The binder covers a mostly helical surface of an archaeal NifU family SUF system FeS assembly protein, where acidic and hydrophobic side chains lie next to a loop and a neighbouring stretch bearing arginines. The binder is a nanobody, numbered sequentially along its chain. All structures and binding effects here are computed, not measured, and may be mistaken.

Target sequence: MSWTYNDEVMDRYQNPVKNGRMDNCDIKIDEASTTCGDKVVLYIKTNGNKIEDMRWEGDGCILSVVSTDLFCENSIGKEIRSIKETDDLAFVENFPVKISPGRINCVLLPLRAFRRGAKEK

Starting nanobody: QVQLVESGGGLVQAGGSLRLSCAASGITISDASTGWYRQAPGKERELVAGIILFQAAIYYADSVKGRFTISRDNAKNTVYLQMNSLKPEDTAVYYCAAYRYRVSDGPYWGQGTQVTVSS

In silico complex, binder last:
Amino acid sequence: MSWTYNDEVMDRYQNPVKNGRMDNCDIKIDEASTTCGDKVVLYIKTNGNKIEDMRWEGDGCILSVVSTDLFCENSIGKEIRSIKETDDLAFVENFPVKISPGRINCVLLPLRAFRRGAKEK
Amino acid sequence: QVQLVESGGGLVQAGGSLRLSCAASGITISDASTGWYRQAPGKERELVAGIILFQAAIYYADSVKGRFTISRDNAKNTVYLQMNSLKPEDTAVYYCAAYRYRVSDGPYWGQGTQVTVSS
């Protein structure tokens, strides 16, 4: 039995806008998911304590790809501290599409990776 | 004016059980996402279990799956965490949290209840 994702999820999965490495990043976070072997690398360019750009590479389920790409896009212009303080419950509730059963950890992957790996200066 | 009050913590031997309660006022839990977080000394606060309202889903951290059960009683405006097969690693302060999704309000936090699991 398969879970059917809507067109918005599939479009983002097939056409991510922040996927790709960043050679001149200020912060590189190489974190692995504990579920399904999902893995993400975040590349972060900062301007002071704010995110100037964020990109990612990785391998994972549809929801980890979609969540990571949205996370990168939505983080631009925000302070590192603000992103690290984002609550897991709120992050999951604000995810723009239905999360298939058992995939909430996939959605939380980029936030948790950022929280563990990004250091404030 | 939102208030969350945790109770039911205490000292218990490994393998034992505890039931935590979170009584809410100023917020209707049937209209909110609710969850239990824990924080051990020197560690980050982690989401242990959550009732995620919009997603119609229940979350458990991998470390507690099969041992912990989150539930709620809407008539009593109370959220519960049933904790079975407790391990010393479960020792932490447990916090109840609530988030009103529709108005992006919260999270609100309780003051926490201590759970200590001895060998």

In the starting model, the nanobody's CDR1 and CDR2 converge on target Glu93, and CDR2 extends to the target's Val97–Ile99 loop and to Ile104, Asn105 and Arg112. CDR3 lies against target Asp87, Ala90, Glu93 and Asn94, while the framework also reaches Asp87–Leu89. Each trial modifies the current lead, initially this design, and is compared with it.

## Trial 1: CDR1 and CDR2

Ser33Asn with Phe54Val ranks far worse. In the lead, binder Ser33 hydrogen-bonds to target Glu93, and the backbone of Phe54 bonds to target Glu93 and Lys98. The variant has no reliable docked structure. Asparagine may be too long for the serine's site, although the effects of the two substitutions cannot be separated.

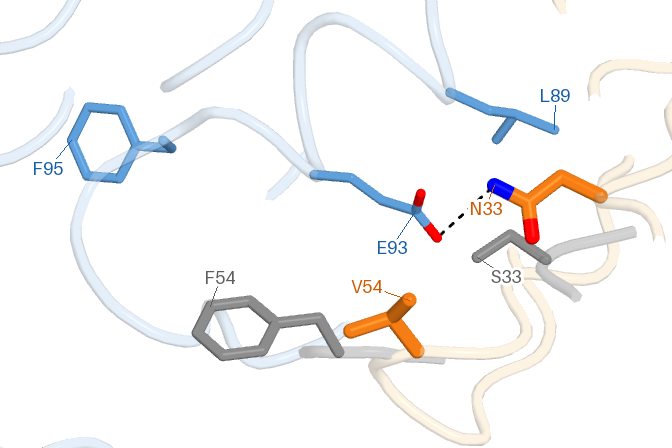
Ser33Asn and Phe54Val near target Leu89, Glu93 and Phe95, with old side chains in gray, new ones in orange and target residues in blue. These views use one predicted model apiece and draw its polar contacts as dashes; a bond that most other predictions lack is treated as absent in the text.

## Trial 2: CDR2 and CDR3

Tyr59Thr and Tyr99Met together give a much poorer predicted binder. Binder Tyr59 normally rests against target Ile104 and hydrogen-bonds to Asn105 and Arg112, while Tyr99 covers target Ala90 and Glu93 and bonds to Asn94. The variant's placement is uncertain. Threonine probably lacks the reach of tyrosine, and methionine lacks its hydroxyl.

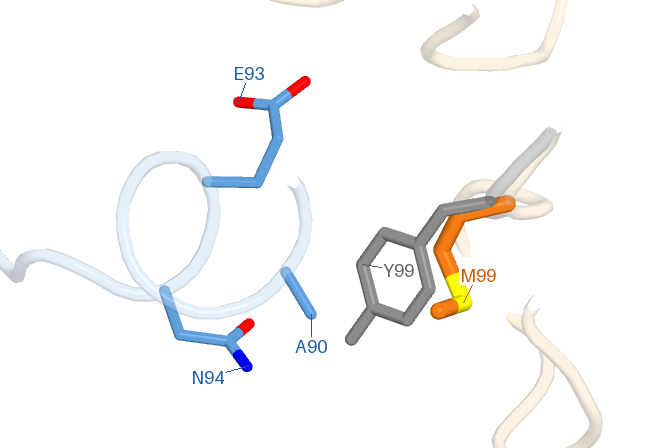
Tyr99Met, laid onto the earlier design's pose, with target Ala90, Glu93 and Asn94.

## Trial 3: CDR1 and CDR2

The combination of Gly35His and Tyr59Phe underperforms severely in silico. Binder Gly35 only grazes target Leu89, and a histidine there could crowd the interface. Phenylalanine keeps the ring at position 59 but removes the hydroxyl available to target Asn105 and Arg112. Either could account for the result, and no dependable complex emerges to distinguish them.

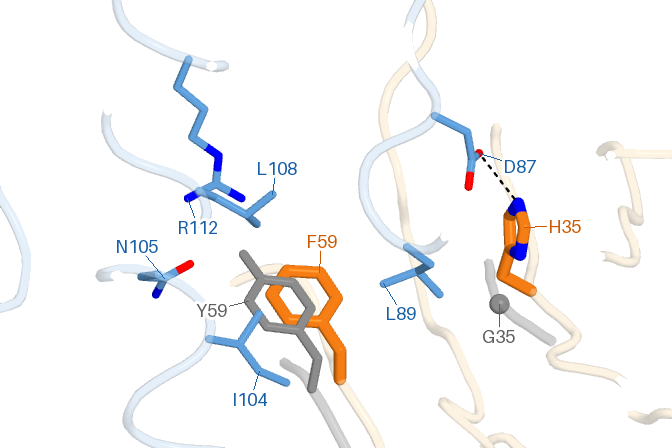
Tyr59Phe and Gly35His with target residues including Leu89, Ile104, Asn105 and Arg112.

## Trial 4: CDR2

Ile52Met plus Leu53Pro is predicted to weaken binding greatly. In the lead, binder Ile52 sits against target Val92 and Glu93, and Leu53 bonds to Glu93 through its backbone. The variant cannot be placed with confidence. Proline has no amide hydrogen to donate and restricts the loop's shape, which makes it the likelier cause.

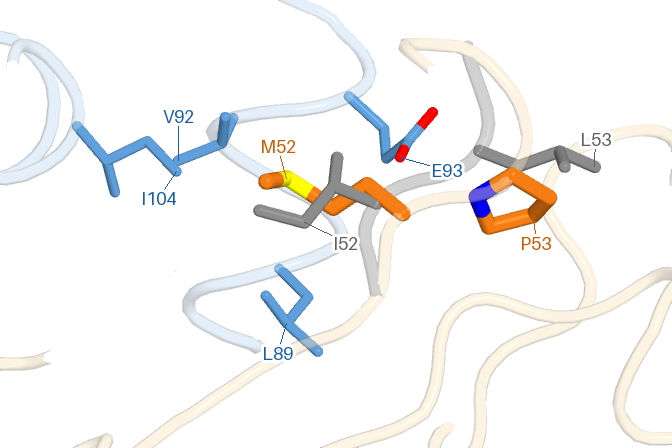
Ile52Met and Leu53Pro beside target Leu89, Val92, Glu93 and Ile104.

## Trial 5: CDR1 and CDR3

With Thr34Met and Pro107Thr, predicted affinity increases. Binder Met34 brushes target Leu89 just as threonine does, and Thr107 takes over the proline's contact with target Asp87. These similar contacts do not explain the gain, and neither substitution can be credited alone. Both are carried forward in the current lead.

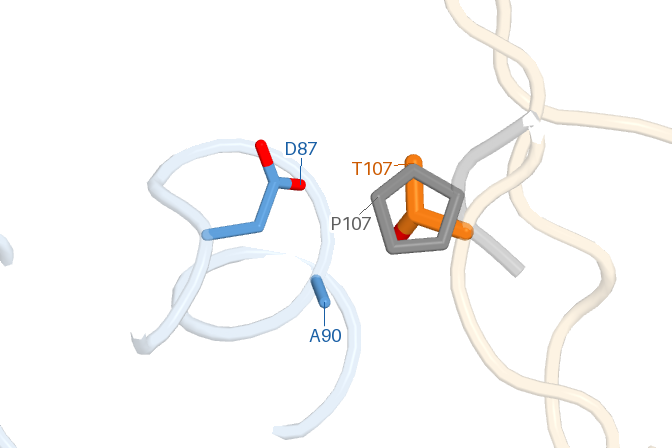
Pro107Thr next to target Asp87 and Ala90.

## Trial 6: CDR1 and CDR2

Ser33Asp with Tyr59Phe is a far poorer predicted binder. Aspartate replaces the serine hydroxyl that bonds to target Glu93 with a negative charge, which would be expected to repel the glutamate. Binder position 59 again loses its hydroxyl. As in the earlier variant containing Phe59, no binding mode is well supported.

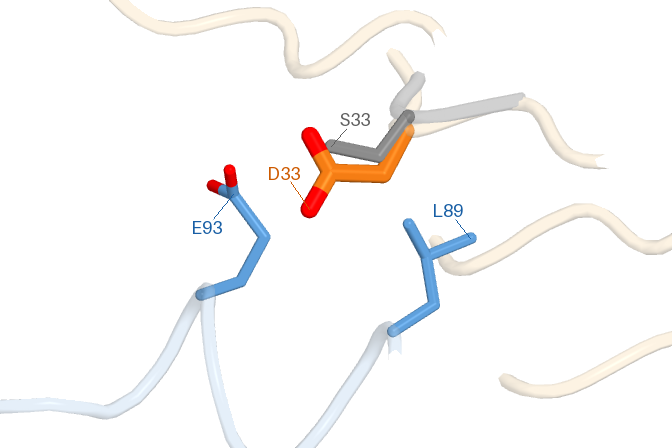
Ser33Asp, laid onto the earlier design's pose, near target Leu89 and Glu93.

## Trial 7: CDR2

Ile52Phe with Phe54Tyr outperforms the current lead in silico. Binder Phe52 keeps the isoleucine's contacts with target Val92 and Glu93 and also reaches Leu89 and Ile104. Tyr54 retains the backbone bond to Glu93 and now leans against that residue too. Elsewhere, binder Gln55 gains contact with target Val92, Tyr59 with Asn105, and Tyr99 with Leu89.

Fuller coverage of the hydrophobic patch and of Glu93 is a plausible explanation, though the contribution of each ring is unresolved. Both substitutions join Met34 and Thr107 in the current lead.

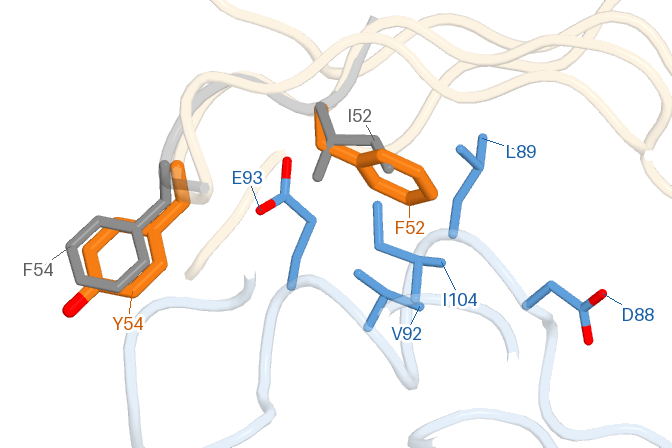
Ile52Phe and Phe54Tyr with target Asp88, Leu89, Val92, Glu93 and Ile104.

## Trial 8: CDR2

Predicted affinity decreases with Phe52Tyr and Gln55His. Binder Tyr52 preserves the ring's contacts and adds a hydrogen bond to the backbone of target Asp88. His55 bonds to the target backbone at Val92 and Ile99, but loses the bond that Gln55 makes to Val97 and its own backbone bond to Glu93. Binder Tyr54 also loses its close fit against Glu93, and Tyr99 against Leu89, although the framework gains contacts nearby. Glutamine's flexible amide may suit the target loop better, or the new hydroxyl may be costly to bury.

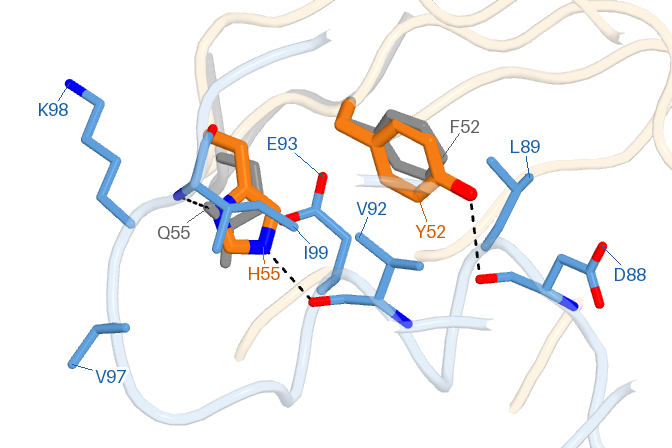
Gln55His and Phe52Tyr with target residues including Asp88, Val92, Glu93, Val97 and Ile99.

## Trial 9: CDR1 and CDR3

Ser33Lys and Tyr99Leu rank far below the current lead. Lysine complements the charge of target Glu93 but may be too large for the space that serine occupies. Leucine could preserve some of Tyr99's nonpolar contact with target Leu89 and Ala90, but its side chain cannot hydrogen-bond to Asn94. The complex is too uncertain to test either explanation.

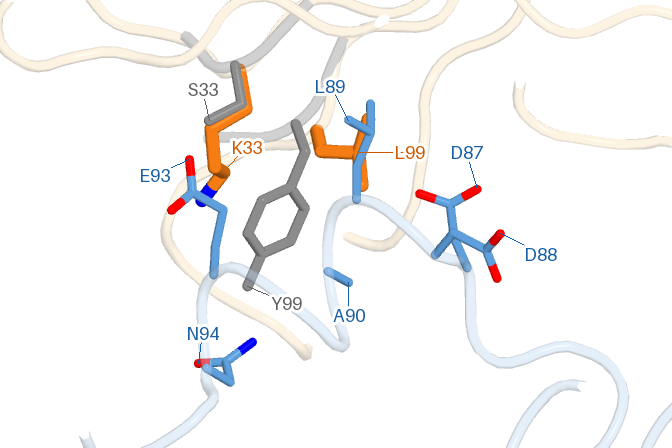
Tyr99Leu and Ser33Lys, laid onto the earlier design's pose, near target Leu89, Ala90, Glu93 and Asn94.

## Trial 10: CDR2 and CDR3

Ile58Arg with Tyr99Asn is predicted to weaken binding substantially. Binder position 58 has only marginal contact with target Pro101, before and after. Asn99 still meets target Leu89 and Ala90 but loses the tyrosine's contact with Glu93 and its bond to Asn94. Binder Tyr101 also parts from Asn94, and Gln55 from Val92. Together with the methionine and leucine variants, this suggests that position 99 needs both the reach and the polar tip of tyrosine.

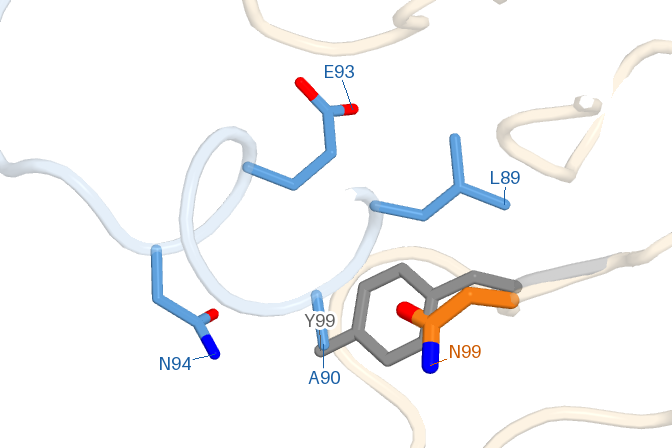
Tyr99Asn facing target Leu89, Ala90, Glu93 and Asn94.

## Trial 11: CDR3

Tyr101Lys with Asp105Gly ranks about level with the current lead. Binder Tyr101 lies against target Glu93 and Asn94, whereas lysine hydrogen-bonds to the Glu93 backbone, so one interaction may offset the other. Neither aspartate nor glycine at binder position 105 makes lasting contact with the target. Binder Gln55 loses contact with target Val92 without an evident penalty. The lead is retained.

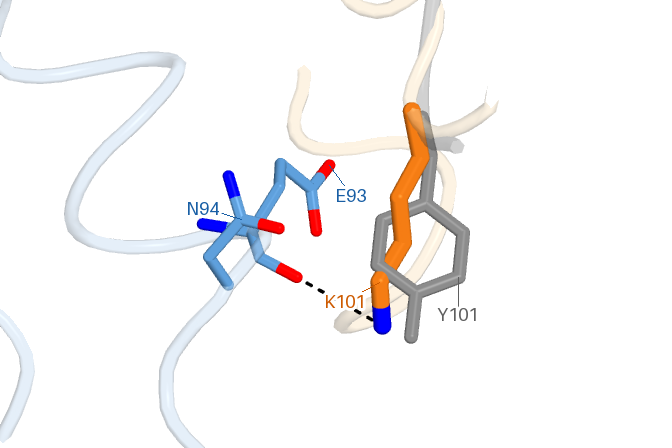
Tyr101Lys beside target Glu93 and Asn94.

## Trial 12: CDR2 and CDR3

Leu53Ile and Arg102Gly leave predicted affinity essentially unchanged. Binder Ile53 keeps the backbone bond to target Glu93, an interaction that does not require a leucine side chain. Position 102 stays clear of the target in both designs. In the framework, Tyr37 gains a bond to the backbone of target Asp88, while Trp109 loses contact with Asp87.

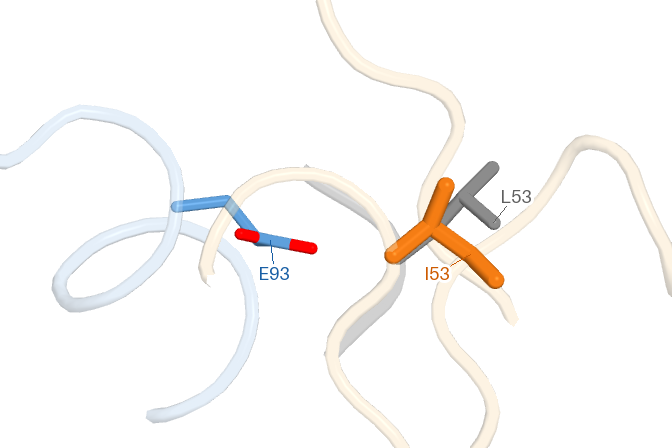
Leu53Ile next to target Glu93.

## Trial 13: CDR2 and CDR3

Combining Leu53Ile with Tyr101Lys produces a comparable predicted binder. The backbone of binder Ile53 still bonds to target Glu93, and Lys101 again trades the ring's contacts for a bond to the Glu93 backbone. Binder Gln55 slips away from target Val92. The two substitutions appear tolerated together but offer no reason to replace the lead.

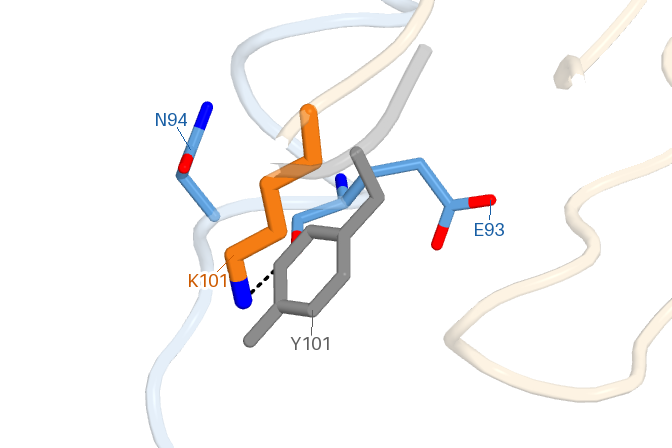
Tyr101Lys with target Glu93 and Asn94.

## Trial 14: CDR2 and CDR3

Ala56Asp with Tyr101Lys performs much like the current lead in silico. Binder Asp56, like alanine, only skims target Lys98, so the opposite charges apparently form no useful salt bridge. Lys101 once more bonds to the backbone of target Glu93 in place of the tyrosine's contacts.

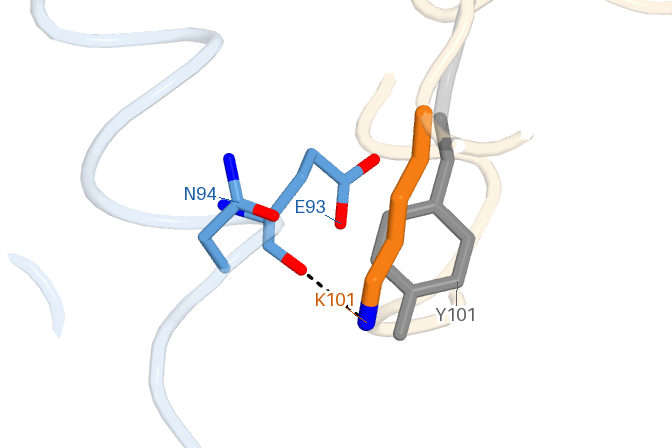
Tyr101Lys near target Glu93 and Asn94.

## Trial 15: CDR3

The pair Tyr101Lys and Arg102Gly makes little difference to the ranking. Binder Lys101 bonds to the target's Glu93 backbone, position 102 has no persistent contact as either residue, and Gln55 loses touch with target Val92. Shifting the positive charge along this part of CDR3 seems to matter little.

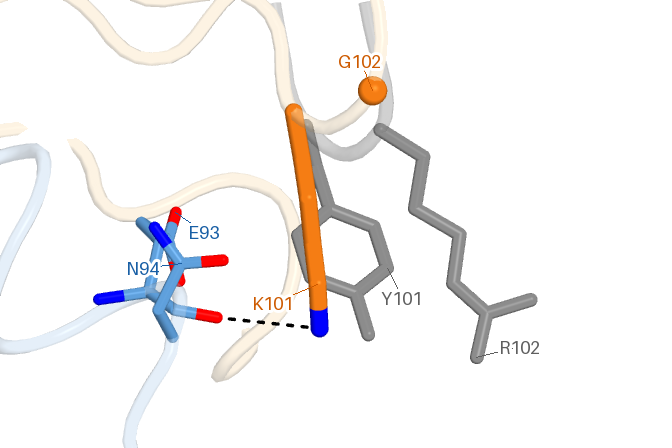
Tyr101Lys and Arg102Gly with target Glu93 and Asn94.

## Trial 16: CDR2 and CDR3

With Phe52Leu and Tyr101Lys, predicted affinity holds roughly steady. Binder Leu52 touches target Glu93 but gives up the ring's contacts with Leu89, Val92 and Ile104. Lys101 now rests against target Asn94, and Gln55 loses Val92. The reduced contact does not explain the level outcome, and it cautions against attributing the gain in trial 7 to Phe52 alone.

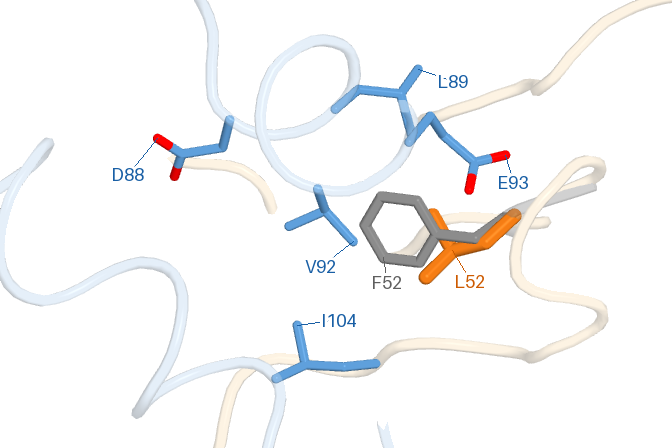
Phe52Leu with target Asp88, Leu89, Val92, Glu93 and Ile104.

## Trial 17: CDR1 and CDR2

Ser33Asn with Leu53Arg underperforms by a wide margin in silico. Both binder positions hydrogen-bond to target Glu93 in the lead, and the variant yields no trustworthy complex. Arginine may disturb CDR2, but every variant lacking Ser33 ranks far worse, whether the replacement is neutral, acidic or basic. This points to a need for a small hydroxyl side chain, although none of those variants changes position 33 alone.

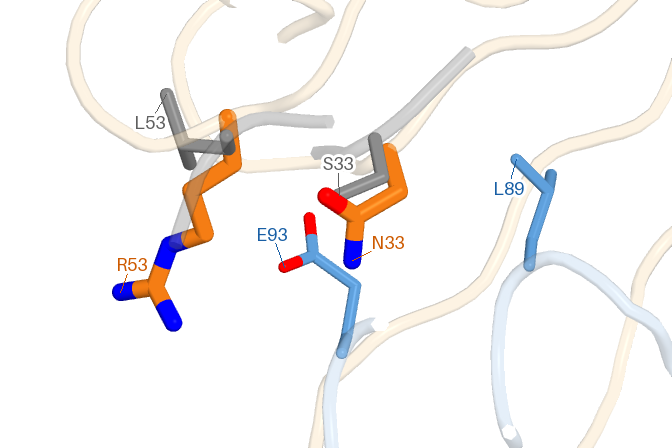
Ser33Asn and Leu53Arg, laid onto the earlier design's pose, near target Leu89 and Glu93.

## Trial 18: CDR2 and CDR3

Leu53Thr and Ala97Gly have no clear effect on predicted binding. Binder Thr53 preserves the backbone bond to target Glu93, and position 97 remains at the fringe of target Leu89. Binder Tyr37 loses its bond to the Leu89 backbone, and Gln55 its contact with Val92. Position 53 thus appears to accept a modest polar side chain as well as an aliphatic one.

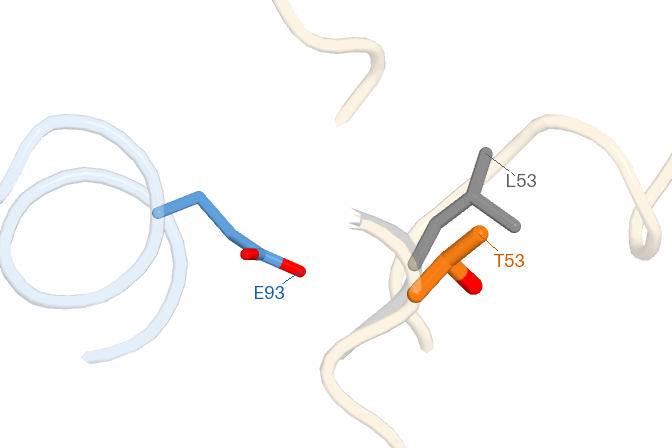
Leu53Thr beside target Glu93.

## What the predictions favor

The best design overall comes from trial 7 and carries Thr34Met, Ile52Phe, Phe54Tyr and Pro107Thr. It ranks far better than the starting nanobody, and its interface is modelled with confidence.

Final nanobody: QVQLVESGGGLVQAGGSLRLSCAASGITISDASMGWYRQAPGKERELVAGIFLYQAAIYYADSVKGRFTISRDNAKNTVYLQMNSLKPEDTAVYYCAAYRYRVSDGTYWGQGTQVTVSS

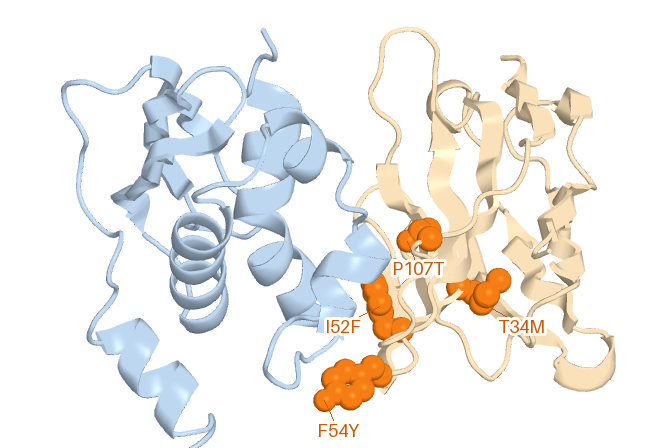
The whole final complex, with the target in pale blue, the binder in pale orange and side chains that differ from the start as orange spheres.

The predictions favor a binder that surrounds target Glu93 with hydrogen bonds, from a small serine at position 33 and from the backbone of positions 53 to 55. Gln55 extends this network to the target backbone at Val97 and Ile99. Tyrosines are preferred at 59 and 99, where a ring covers nonpolar surface and a hydroxyl can reach target Asn105 and Arg112, or Asn94, respectively. A hydrophobic residue suits position 52, with phenylalanine covering more of the Leu89, Val92 and Ile104 patch although leucine ranks similarly. Tyr54 accompanies Phe52 in one predicted gain, and Met34 with Thr107 gives the other. Framework Tyr37, Leu47 and Trp109 meet target Asp87–Leu89 but are not varied here.

Binder positions 56, 97, 101, 102 and 105 tolerate the substitutions tried, and 53 accepts isoleucine or threonine. Because all substitutions come in pairs, the cautions are inferences. The predictions argue against larger or charged residues at 33, replacement of Tyr59 or Tyr99, histidine at 35, proline or arginine at 53, and the pairing of Tyr52 with His55.